Changes to a minibinder against a DUF4843 domain-containing protein

The target is a DUF4843 domain-containing protein from Bacteroidales.

Target sequence: MKKMTIILSFLTCVLLSSTCEKDKDKHDLIMFTNNSSELIYVRGSWEYPDTAINFSNPALAGDFYKVAANTSDDPLRLQDTYEGRFEQFEKVMVFVFDAQVLETTPWDTVKAKYLVLKRYDLSLQDLESMNWTITYP

Starting binder sequence: SEEEIRKFIEEAEKYIEELNEKLEKGEELAYDLVFERLGYNIHKTNRLIKDLEENPGPNAEELIKRLKKLKEELLKAAIKVIIRVLKEEEENQ

In silico complex, binder last:
């Protein structure tokens, strides 16, 4: 069931992507500045207010969700826009994980013990006020 | 810039190669992560093609051809993953 939902969402976005000329004023990513000395993984969730970890281990996607120590990157990329998502969702939750933990700890343990360094619960207004950039910590 | 576009193409091509390798070996896939990355890469490819068509640089024709080829390869990879999901769903019945 969930796998089919993922496929349908993907196909819908592919079919609609050609209509996005005016999307230049819209945001399909959030910049993330990692001011810590640790390598981290960053992943978003639209399940707010359900704060459980409901996604696959971001370490499985290589560098796509990584943010190196003392650098900025864009680990929160969408195939549509955040403005569009906020028409249906109140907040995006942004989870920050220690890379060593994700790479060495079974994912079920990470989920069960909630081994999250930080979680941001952000509205559209929050993101606008932050100029679409999260600064960690 | 043209350098950023070339870097994007190279990174996307590398990802497709890695994904195809996992498919061939039968390795487990995190489908939500796979479709998120494929979807984003297709989306960005479409945007870059439109940007180059509206404001061409000296190498726009070459880059558009590479991006159209990349889009084909992304869609082919997505089809392979979809087929694998459908086979898994059939086995669960």
């Amino acid at each position: 069931m969930k796998k089919m939902t993922i496929i349908l969402s993907f196909l819908t976005c592919v079919l609609l992507s050609s209509t996005c000329e005016k999307d230049k004023d819209k945001h399909d990513l959030i910049m993330f500045t990692n001011n810590s000395s640790e390598l981290i993984y960053v992943r978003g969730s639209w399940e707010y207010p359900d704060t459980a970890i409901n996604f696959s281990n971001p370490a499985l996607a290589g560098d796509f969700y990584k943010v190196a120590a003392n650098t900025s990157d864009d680990p929160l990329r969408l195939q549509d826009t955040y403005e569009g998502r906020f028409e249906q969702f109140e907040k995006v939750m942004v989870f920050v994980f220690d890379a060593q933990v994700l790479e060495t700890t079974p994912w079920d343990t990470v989920k069960a013990k909630y081994l999250v360094l930080k979680r941001y619960d952000l509205s559209l207004q929050d993101l606008e006020s932050m100029n679409w950039t999260i600064t960690y910590p | 810039s043209e350098e950023e576009i070339r870097k994007f193409i190279e990174e996307a091509e590398k990802y497709i190669e890695e994904l195809n390798e996992k498919l061939e070996k039968g390795e487990e896939l995190a489908y939500d992560l796979v479709f998120e990355r494929l979807g984003y890469n297709i989306h960005k490819t479409n945007r870059l093609i439109k940007d180059l068509e509206e404001n061409p640089g000296p190498n726009a024709e070459e880059l558009i051809k590479r991006l159209k080829k990349l889009k084909e390869e992304l869609l082919k990879a997505a089809i392979k993953v979809i087929i694998r999901v459908l086979k898994e769903e059939e086995e669960n019945q």

All structures and binding effects here are computed predictions, and none is a laboratory measurement.

Q: Round 1 makes the change Y40T in the starting binder, which serves as the baseline. What does this do to binding?

A: It is predicted to impair binding. Y40, on the binder's second helix, rests against target F64 and R77, whereas T40 reaches only target L78. The binder's K44 also ends up close to target R77, a pairing of like charges. The likely problem is that a short threonine cannot cover the surface that a tyrosine ring does. The change is dropped.

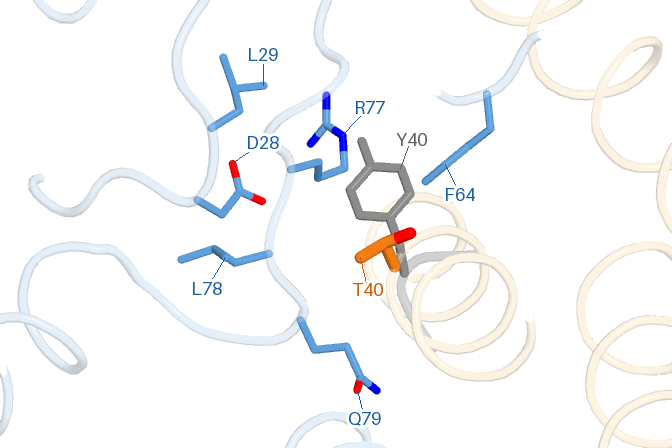
Y40T beside target F64, R77, L78 and Q79, with the old side chain in gray, the new one in orange and target residues in blue. In every panel, a dashed line is a polar contact in that particular model; the text follows the consensus of the predictions, so the two can differ.

Q: After K22F in round 2, does the binder hold the target more or less avidly?

A: Apparently neither, as predicted binding is about the same. The binder's K22, on the first helix, only grazes target L60, and F22 finds no lasting partner. A hydrophobic ring seems to offer little this far toward the edge of the interface. The baseline stands.

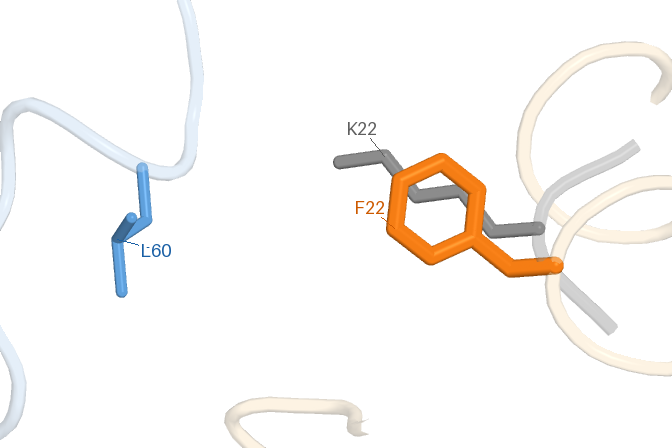
K22F with target L60.

Q: Is binding tighter or looser after Y31R+E89Q in round 3?

A: Neither, really, in the prediction. Y31 on the second helix lies against target K3, and E89 on the third brushes target M1, K3 and M4. Neither replacement stays in touch with the target, and the binder's V85 and E88 lose K3 as well. Since all this costs so little, the contacts around K3 appear dispensable. The pair is not kept.

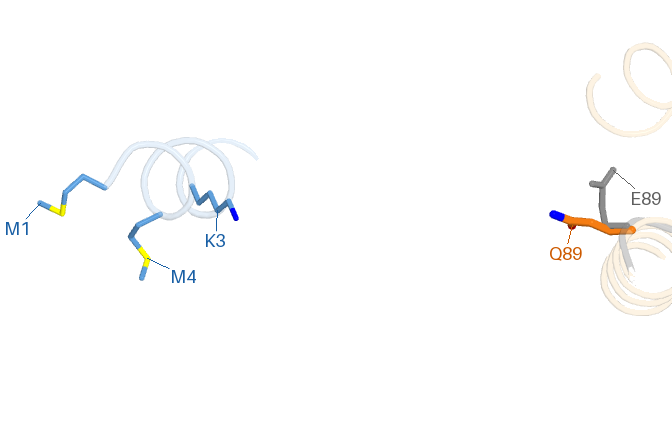
E89Q with target M1, K3 and M4.

Q: Does K50M in round 4 improve complementarity with the target?

A: Yes, predicted binding improves. K50, toward the end of the second helix, has no regular partner, while M50 settles against target E21. The binder's H43 also fits more closely against target D28. Methionine may help by supplying a flexible nonpolar surface and by removing a positive charge near target K22 and K24. K50M joins the baseline.

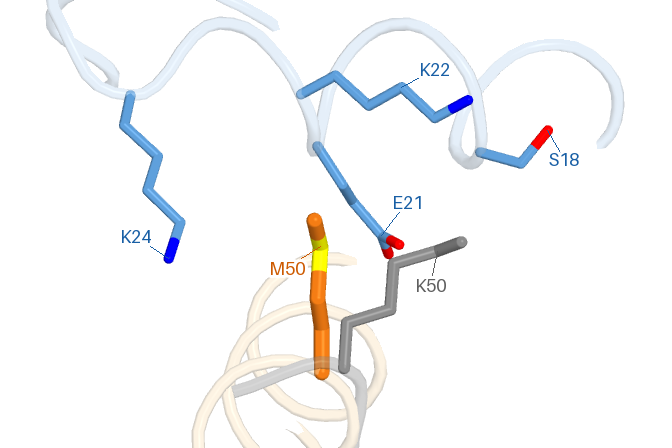
K50M with target S18, E21, K22 and K24.

Q: Is it true that Y40T+M50N in round 5 would leave binding unaffected?

A: No, binding is predicted to drop. T40 touches target R77 and L78 but gives up F64, and the shorter, polar N50 loses the methionine's contact with target E21. The binder's K44 and R47 both lie near the like-charged target R77. Y40T was already unfavorable alone, so the cost of M50N, if any, is unclear. The baseline keeps Y40 and M50.

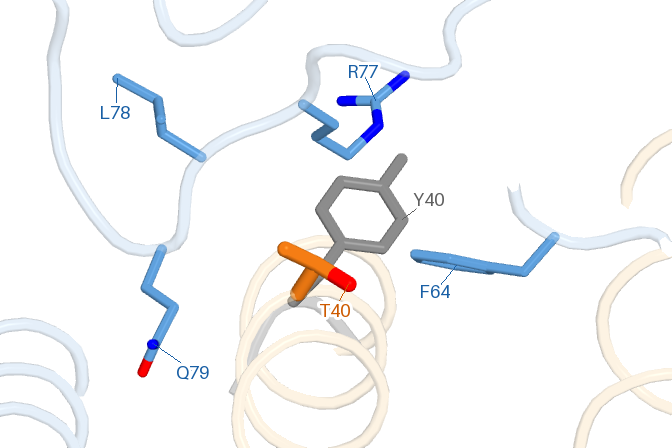
Y40T with target F64, R77, L78 and Q79.

Q: What does A30P in round 6 do to binding?

A: It leaves predicted binding essentially unchanged. A30, in the loop before the second helix, skims target S56 and L60, while P30 sits more firmly against L60. Proline often suits the start of a helix, but this small added contact brings no evident gain, and it is not adopted.

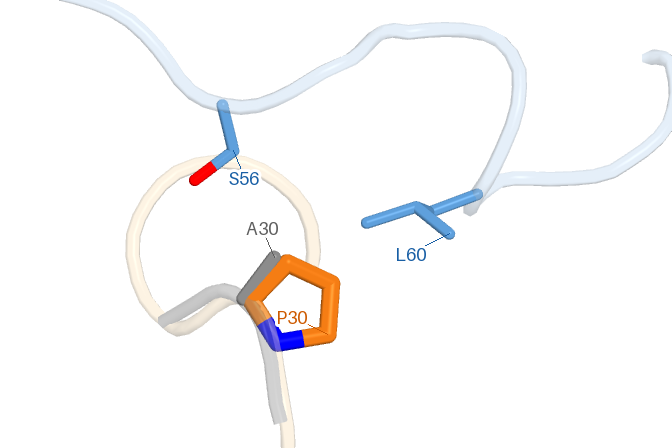
A30P with target S56 and L60.

Q: After F35E+H43I in round 7, is binding more or less avid?

A: Much less avid, the prediction says. Both positions are on the second helix. F35 nestles among target I6, I7 and F10, the greasy face of a helix. E35 loses I7, though it still touches I6 and F10 and forms hydrogen bonds to target S9 and Q79. I43 meets target C13 and Q79 but cannot make the histidine's hydrogen bonds to target D28 and the Q79 backbone. The binder's I42 also slips off target F10. Putting a charge on an oily patch and a hydrocarbon at a polar site could each be costly, and this round cannot separate them. Both changes are discarded.

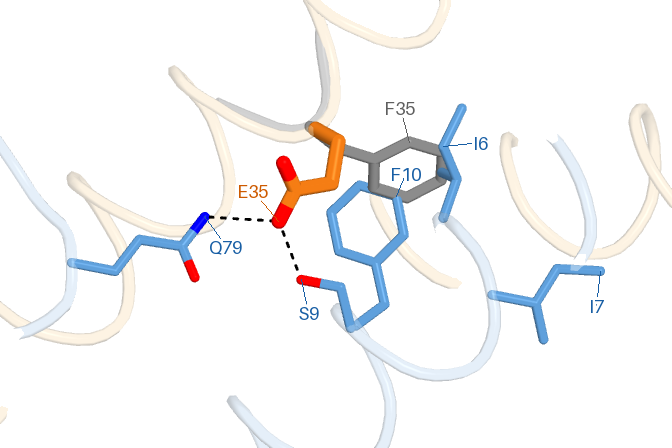
F35E with target I6, I7, S9, F10 and Q79.

Q: Does E36D+N41Y in round 8 make binding tighter or looser?

A: Tighter, as modelled. In the middle of the second helix, D36 retains the glutamate's salt bridge to target R43 and hydrogen bond to target Y65, although it no longer leans on the Y65 ring. N41 has no consistent partner, whereas Y41 reaches target F64, which the binder's R37 and Y40 already touch. The added aromatic contact is a plausible source of the gain, but neither change is tested alone. Both join M50 in the baseline.

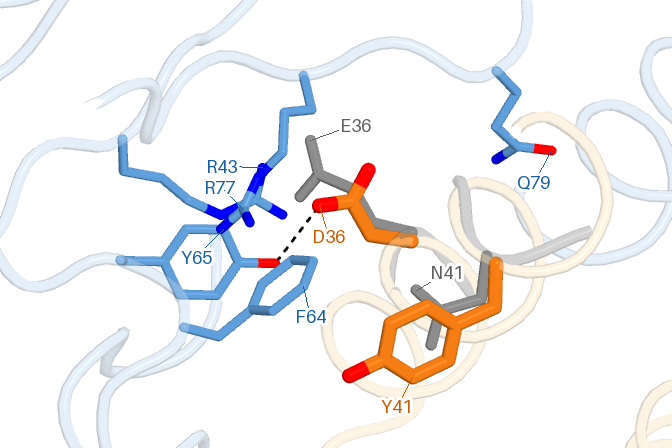
E36D+N41Y with target R43, F64, Y65, R77 and Q79.

Q: Does R37E in round 9 give a better fit to the target?

A: No, predicted binding worsens. R37, on the second helix, lies along target F64 and hydrogen bonds to the backbone of target A61. E37 keeps the F64 contact, but a glutamate cannot donate a hydrogen bond to a backbone carbonyl, which may explain the decline. The binder's D36 also loses its bond to target Y65, and a new salt bridge from binder E11 to target R77 does not make up the difference. R37 stays.

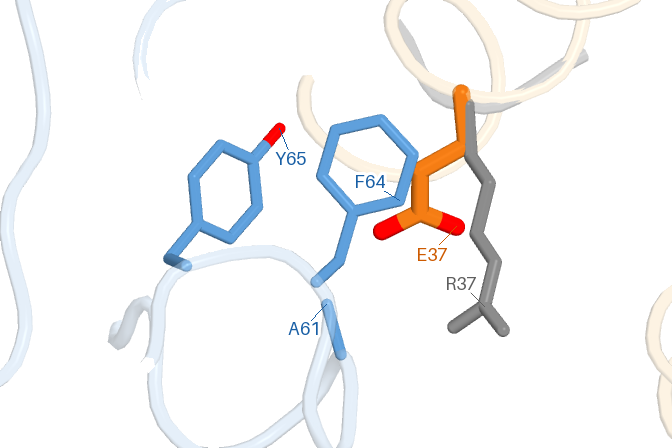
R37E with target A61, F64 and Y65.

Q: Would K44R in round 10 leave binding unaffected?

A: Yes, it is predicted to be essentially unaffected. At this second-helix position, neither lysine nor arginine engages the target consistently, and the charge is conserved. The bond between binder D36 and target Y65 lapses here too, which suggests that its loss alone does not explain round 9. The baseline is retained.

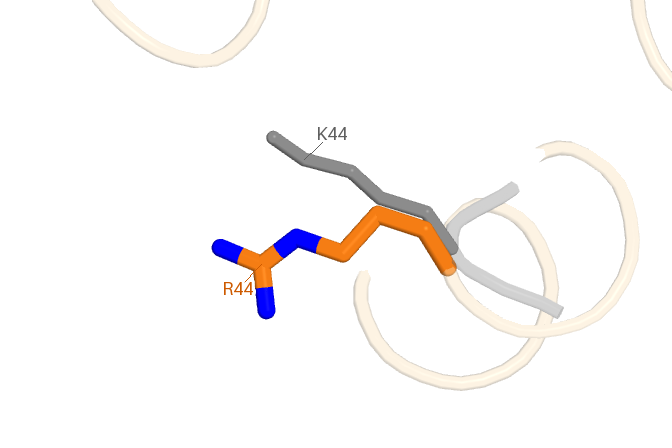
K44R, with no target residue near enough to be drawn.

Q: What effect does N59D have in round 11?

A: Computed binding stays about level. Position 59 lies in the loop between the second and third helices, and neither side chain reaches the target, so the new negative charge has no partner there. It is not carried forward.

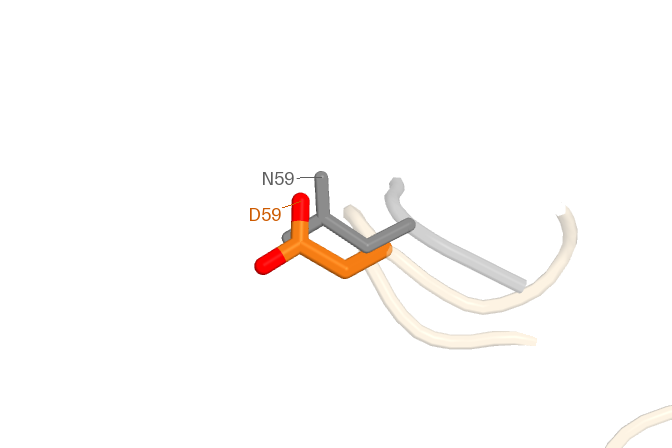
N59D, with no target residue in drawing range.

Q: After A30P+K68R in round 12, does the binder bind more or less avidly?

A: Neither, it seems from the prediction. P30 again meets target L60, more firmly than the loop's alanine does. Position 68, on the third helix, stays clear of the target as either lysine or arginine. The result echoes round 6, and the baseline stands.

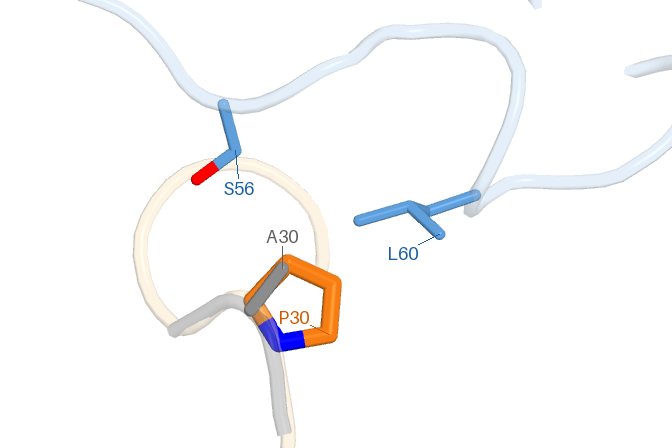
A30P alongside target S56 and L60.

Q: Is binding tighter or looser after F35V+Y40K in round 13?

A: It is predicted to be far looser. V35 is hydrophobic but small, touching target F10 while giving up I6 and I7. K40 keeps target F64 and hydrogen bonds to the backbone of target P75, but loses the tyrosine's contact with target R77, whose positive charge it shares. The binder's I42 and I82 also lose target F10 and I7, respectively. Losing either ring could contribute, and the pattern suggests that greasiness without bulk is insufficient at position 35. The pair is rejected.

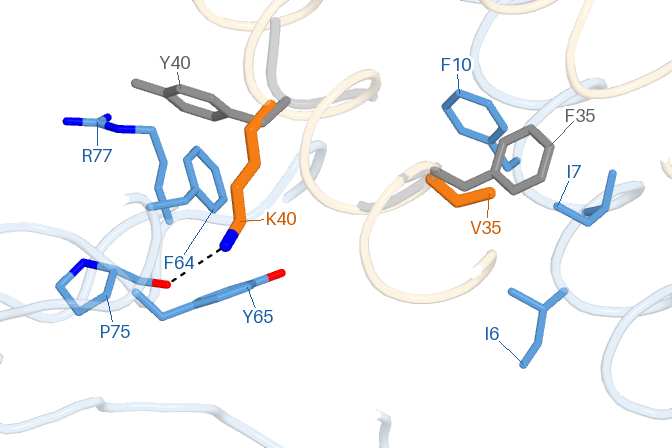
F35V+Y40K with target I6, I7, F10, F64, Y65, P75 and R77.

Q: Does N20L+I49V in round 14 improve complementarity?

A: No, modelled binding is about the same. Position 20 on the first helix and position 49 on the second make no sustained contact with the target before or after, so their altered shapes have nothing on it to fit against. Neither change is kept.

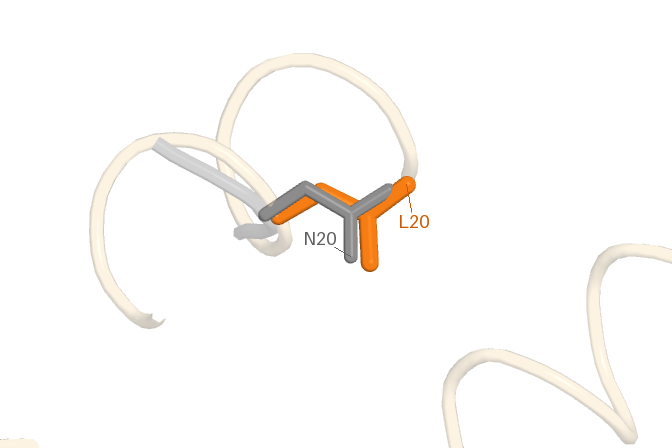
N20L, with no target residue close enough to show.

Q: Is it true that D51G in round 15 would leave binding unaffected?

A: Yes, essentially, according to the prediction. D51, late in the second helix, forms a salt bridge with target K22, which glycine cannot do. Meanwhile the binder's I42 picks up target V14. Either this offsets the loss or the salt bridge is worth little, as is common for pairs exposed to water. The baseline keeps D51.

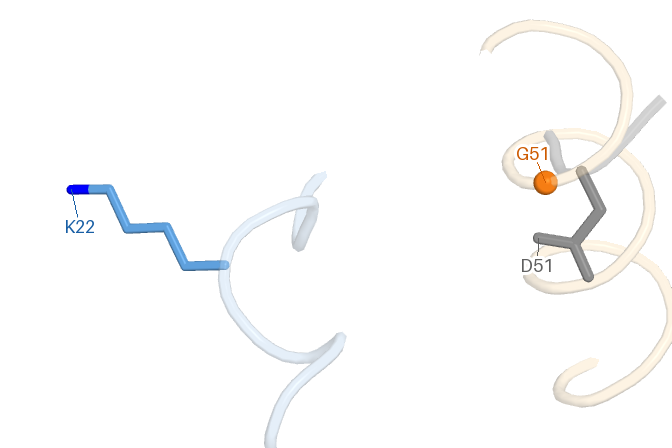
D51G with target K22.

Q: What does F35P+E54M in round 16 do to binding?

A: It is predicted to impair binding severely. P35 retains only target F10 from the phenylalanine's patch, and proline can also distort the helix it occupies. M54, at the far end of that helix, loses the glutamate's salt bridge to target K22. As in rounds 7 and 13, binder I42 parts from target F10. Because losing another bridge to K22 is tolerated in round 15, F35P is the likelier cause, though it is not isolated. Both changes are dropped.

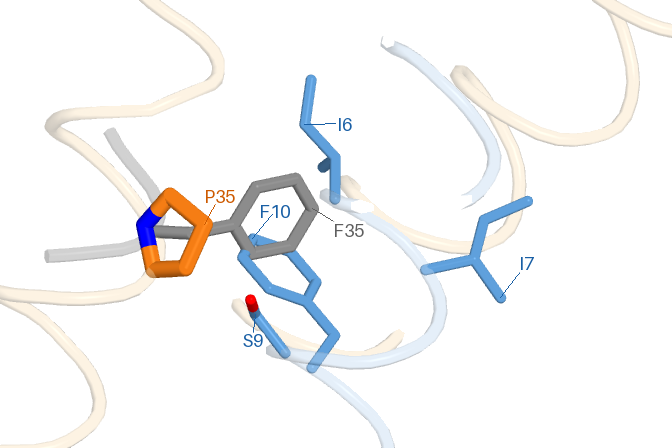
F35P with target I6, I7, S9 and F10.

Q: After E72A in round 17, is binding more or less avid?

A: Apparently neither, with the prediction hardly moving. E72 on the third helix does not engage the target, so trimming it to a helix-friendly alanine removes nothing from the interface. The baseline stands.

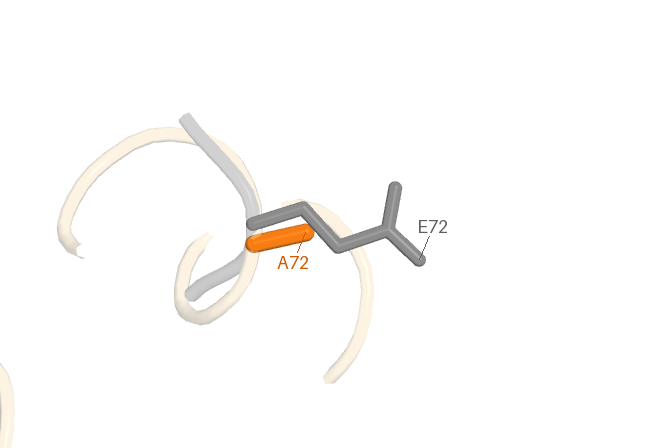
E72A, with no target residue near enough to appear.

Q: Does N59D+E72A in round 18 make binding tighter or looser?

A: Neither, really, as computed. These loop and third-helix positions remain out of contact, just as when changed separately. The binder's R47 gains a hydrogen bond to the backbone of target D23, without evident benefit. The pair is not adopted.

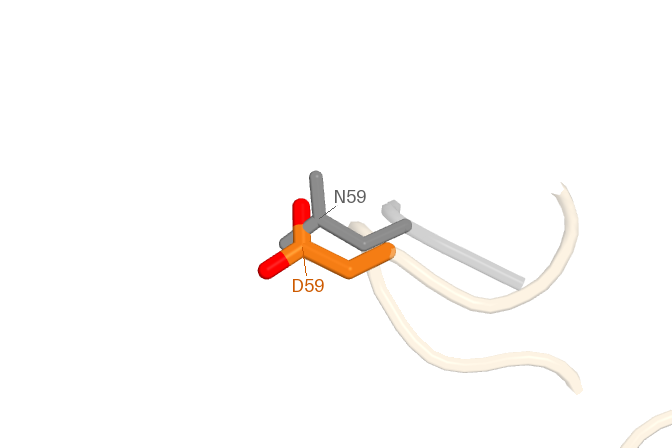
N59D, with no target residue close enough to be included.

The best design overall is the round 8 baseline, carrying E36D+N41Y+K50M. It is predicted to bind better than the starting design, and its modelled interface is confident.

Final binder sequence: SEEEIRKFIEEAEKYIEELNEKLEKGEELAYDLVFDRLGYYIHKTNRLIMDLEENPGPNAEELIKRLKKLKEELLKAAIKVIIRVLKEEEENQ

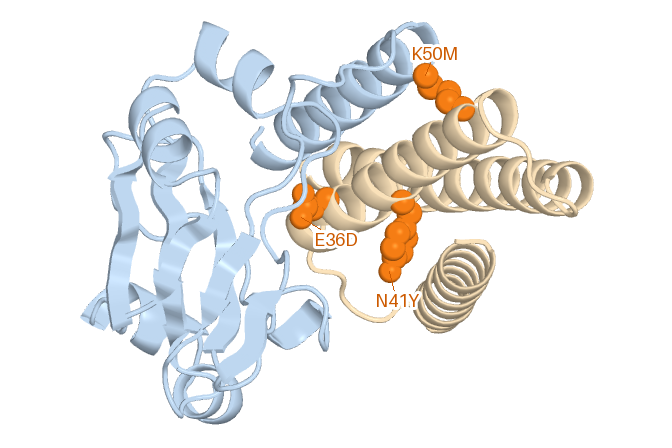
The whole final complex, with the target in pale blue, the binder in pale orange and the side chains that differ from the start as orange spheres.

The predictions favor a binder whose second helix carries most of the interface. Binder position 35 appears to need a large hydrophobic ring against target I6, I7 and F10, supported by binder I42, A78, I82 and V85. Every large decline involves replacing F35, although always alongside another change. Around target F64, the predictions favor tyrosine at binder position 40 and arginine at 37, which also bonds to the target A61 backbone. Tyrosine at 41 with aspartate at 36 is favored as a pair, and methionine is preferred to lysine at 50, though its contact with target E21 is not a steady feature of the final model.

The final model also pairs the binder's acidic D32 and D36 with target R43, and its polar H43 and positive R47 with target D28, though their individual worth is untested. The predictions argue against small, charged or helix-breaking residues at binder position 35, a short side chain at 40 and a negative charge at 37. They show little to gain from the changes tried in the loops or away from the interface, and little dependence on the contacts with target K3 or on binder D51's salt bridge to target K22.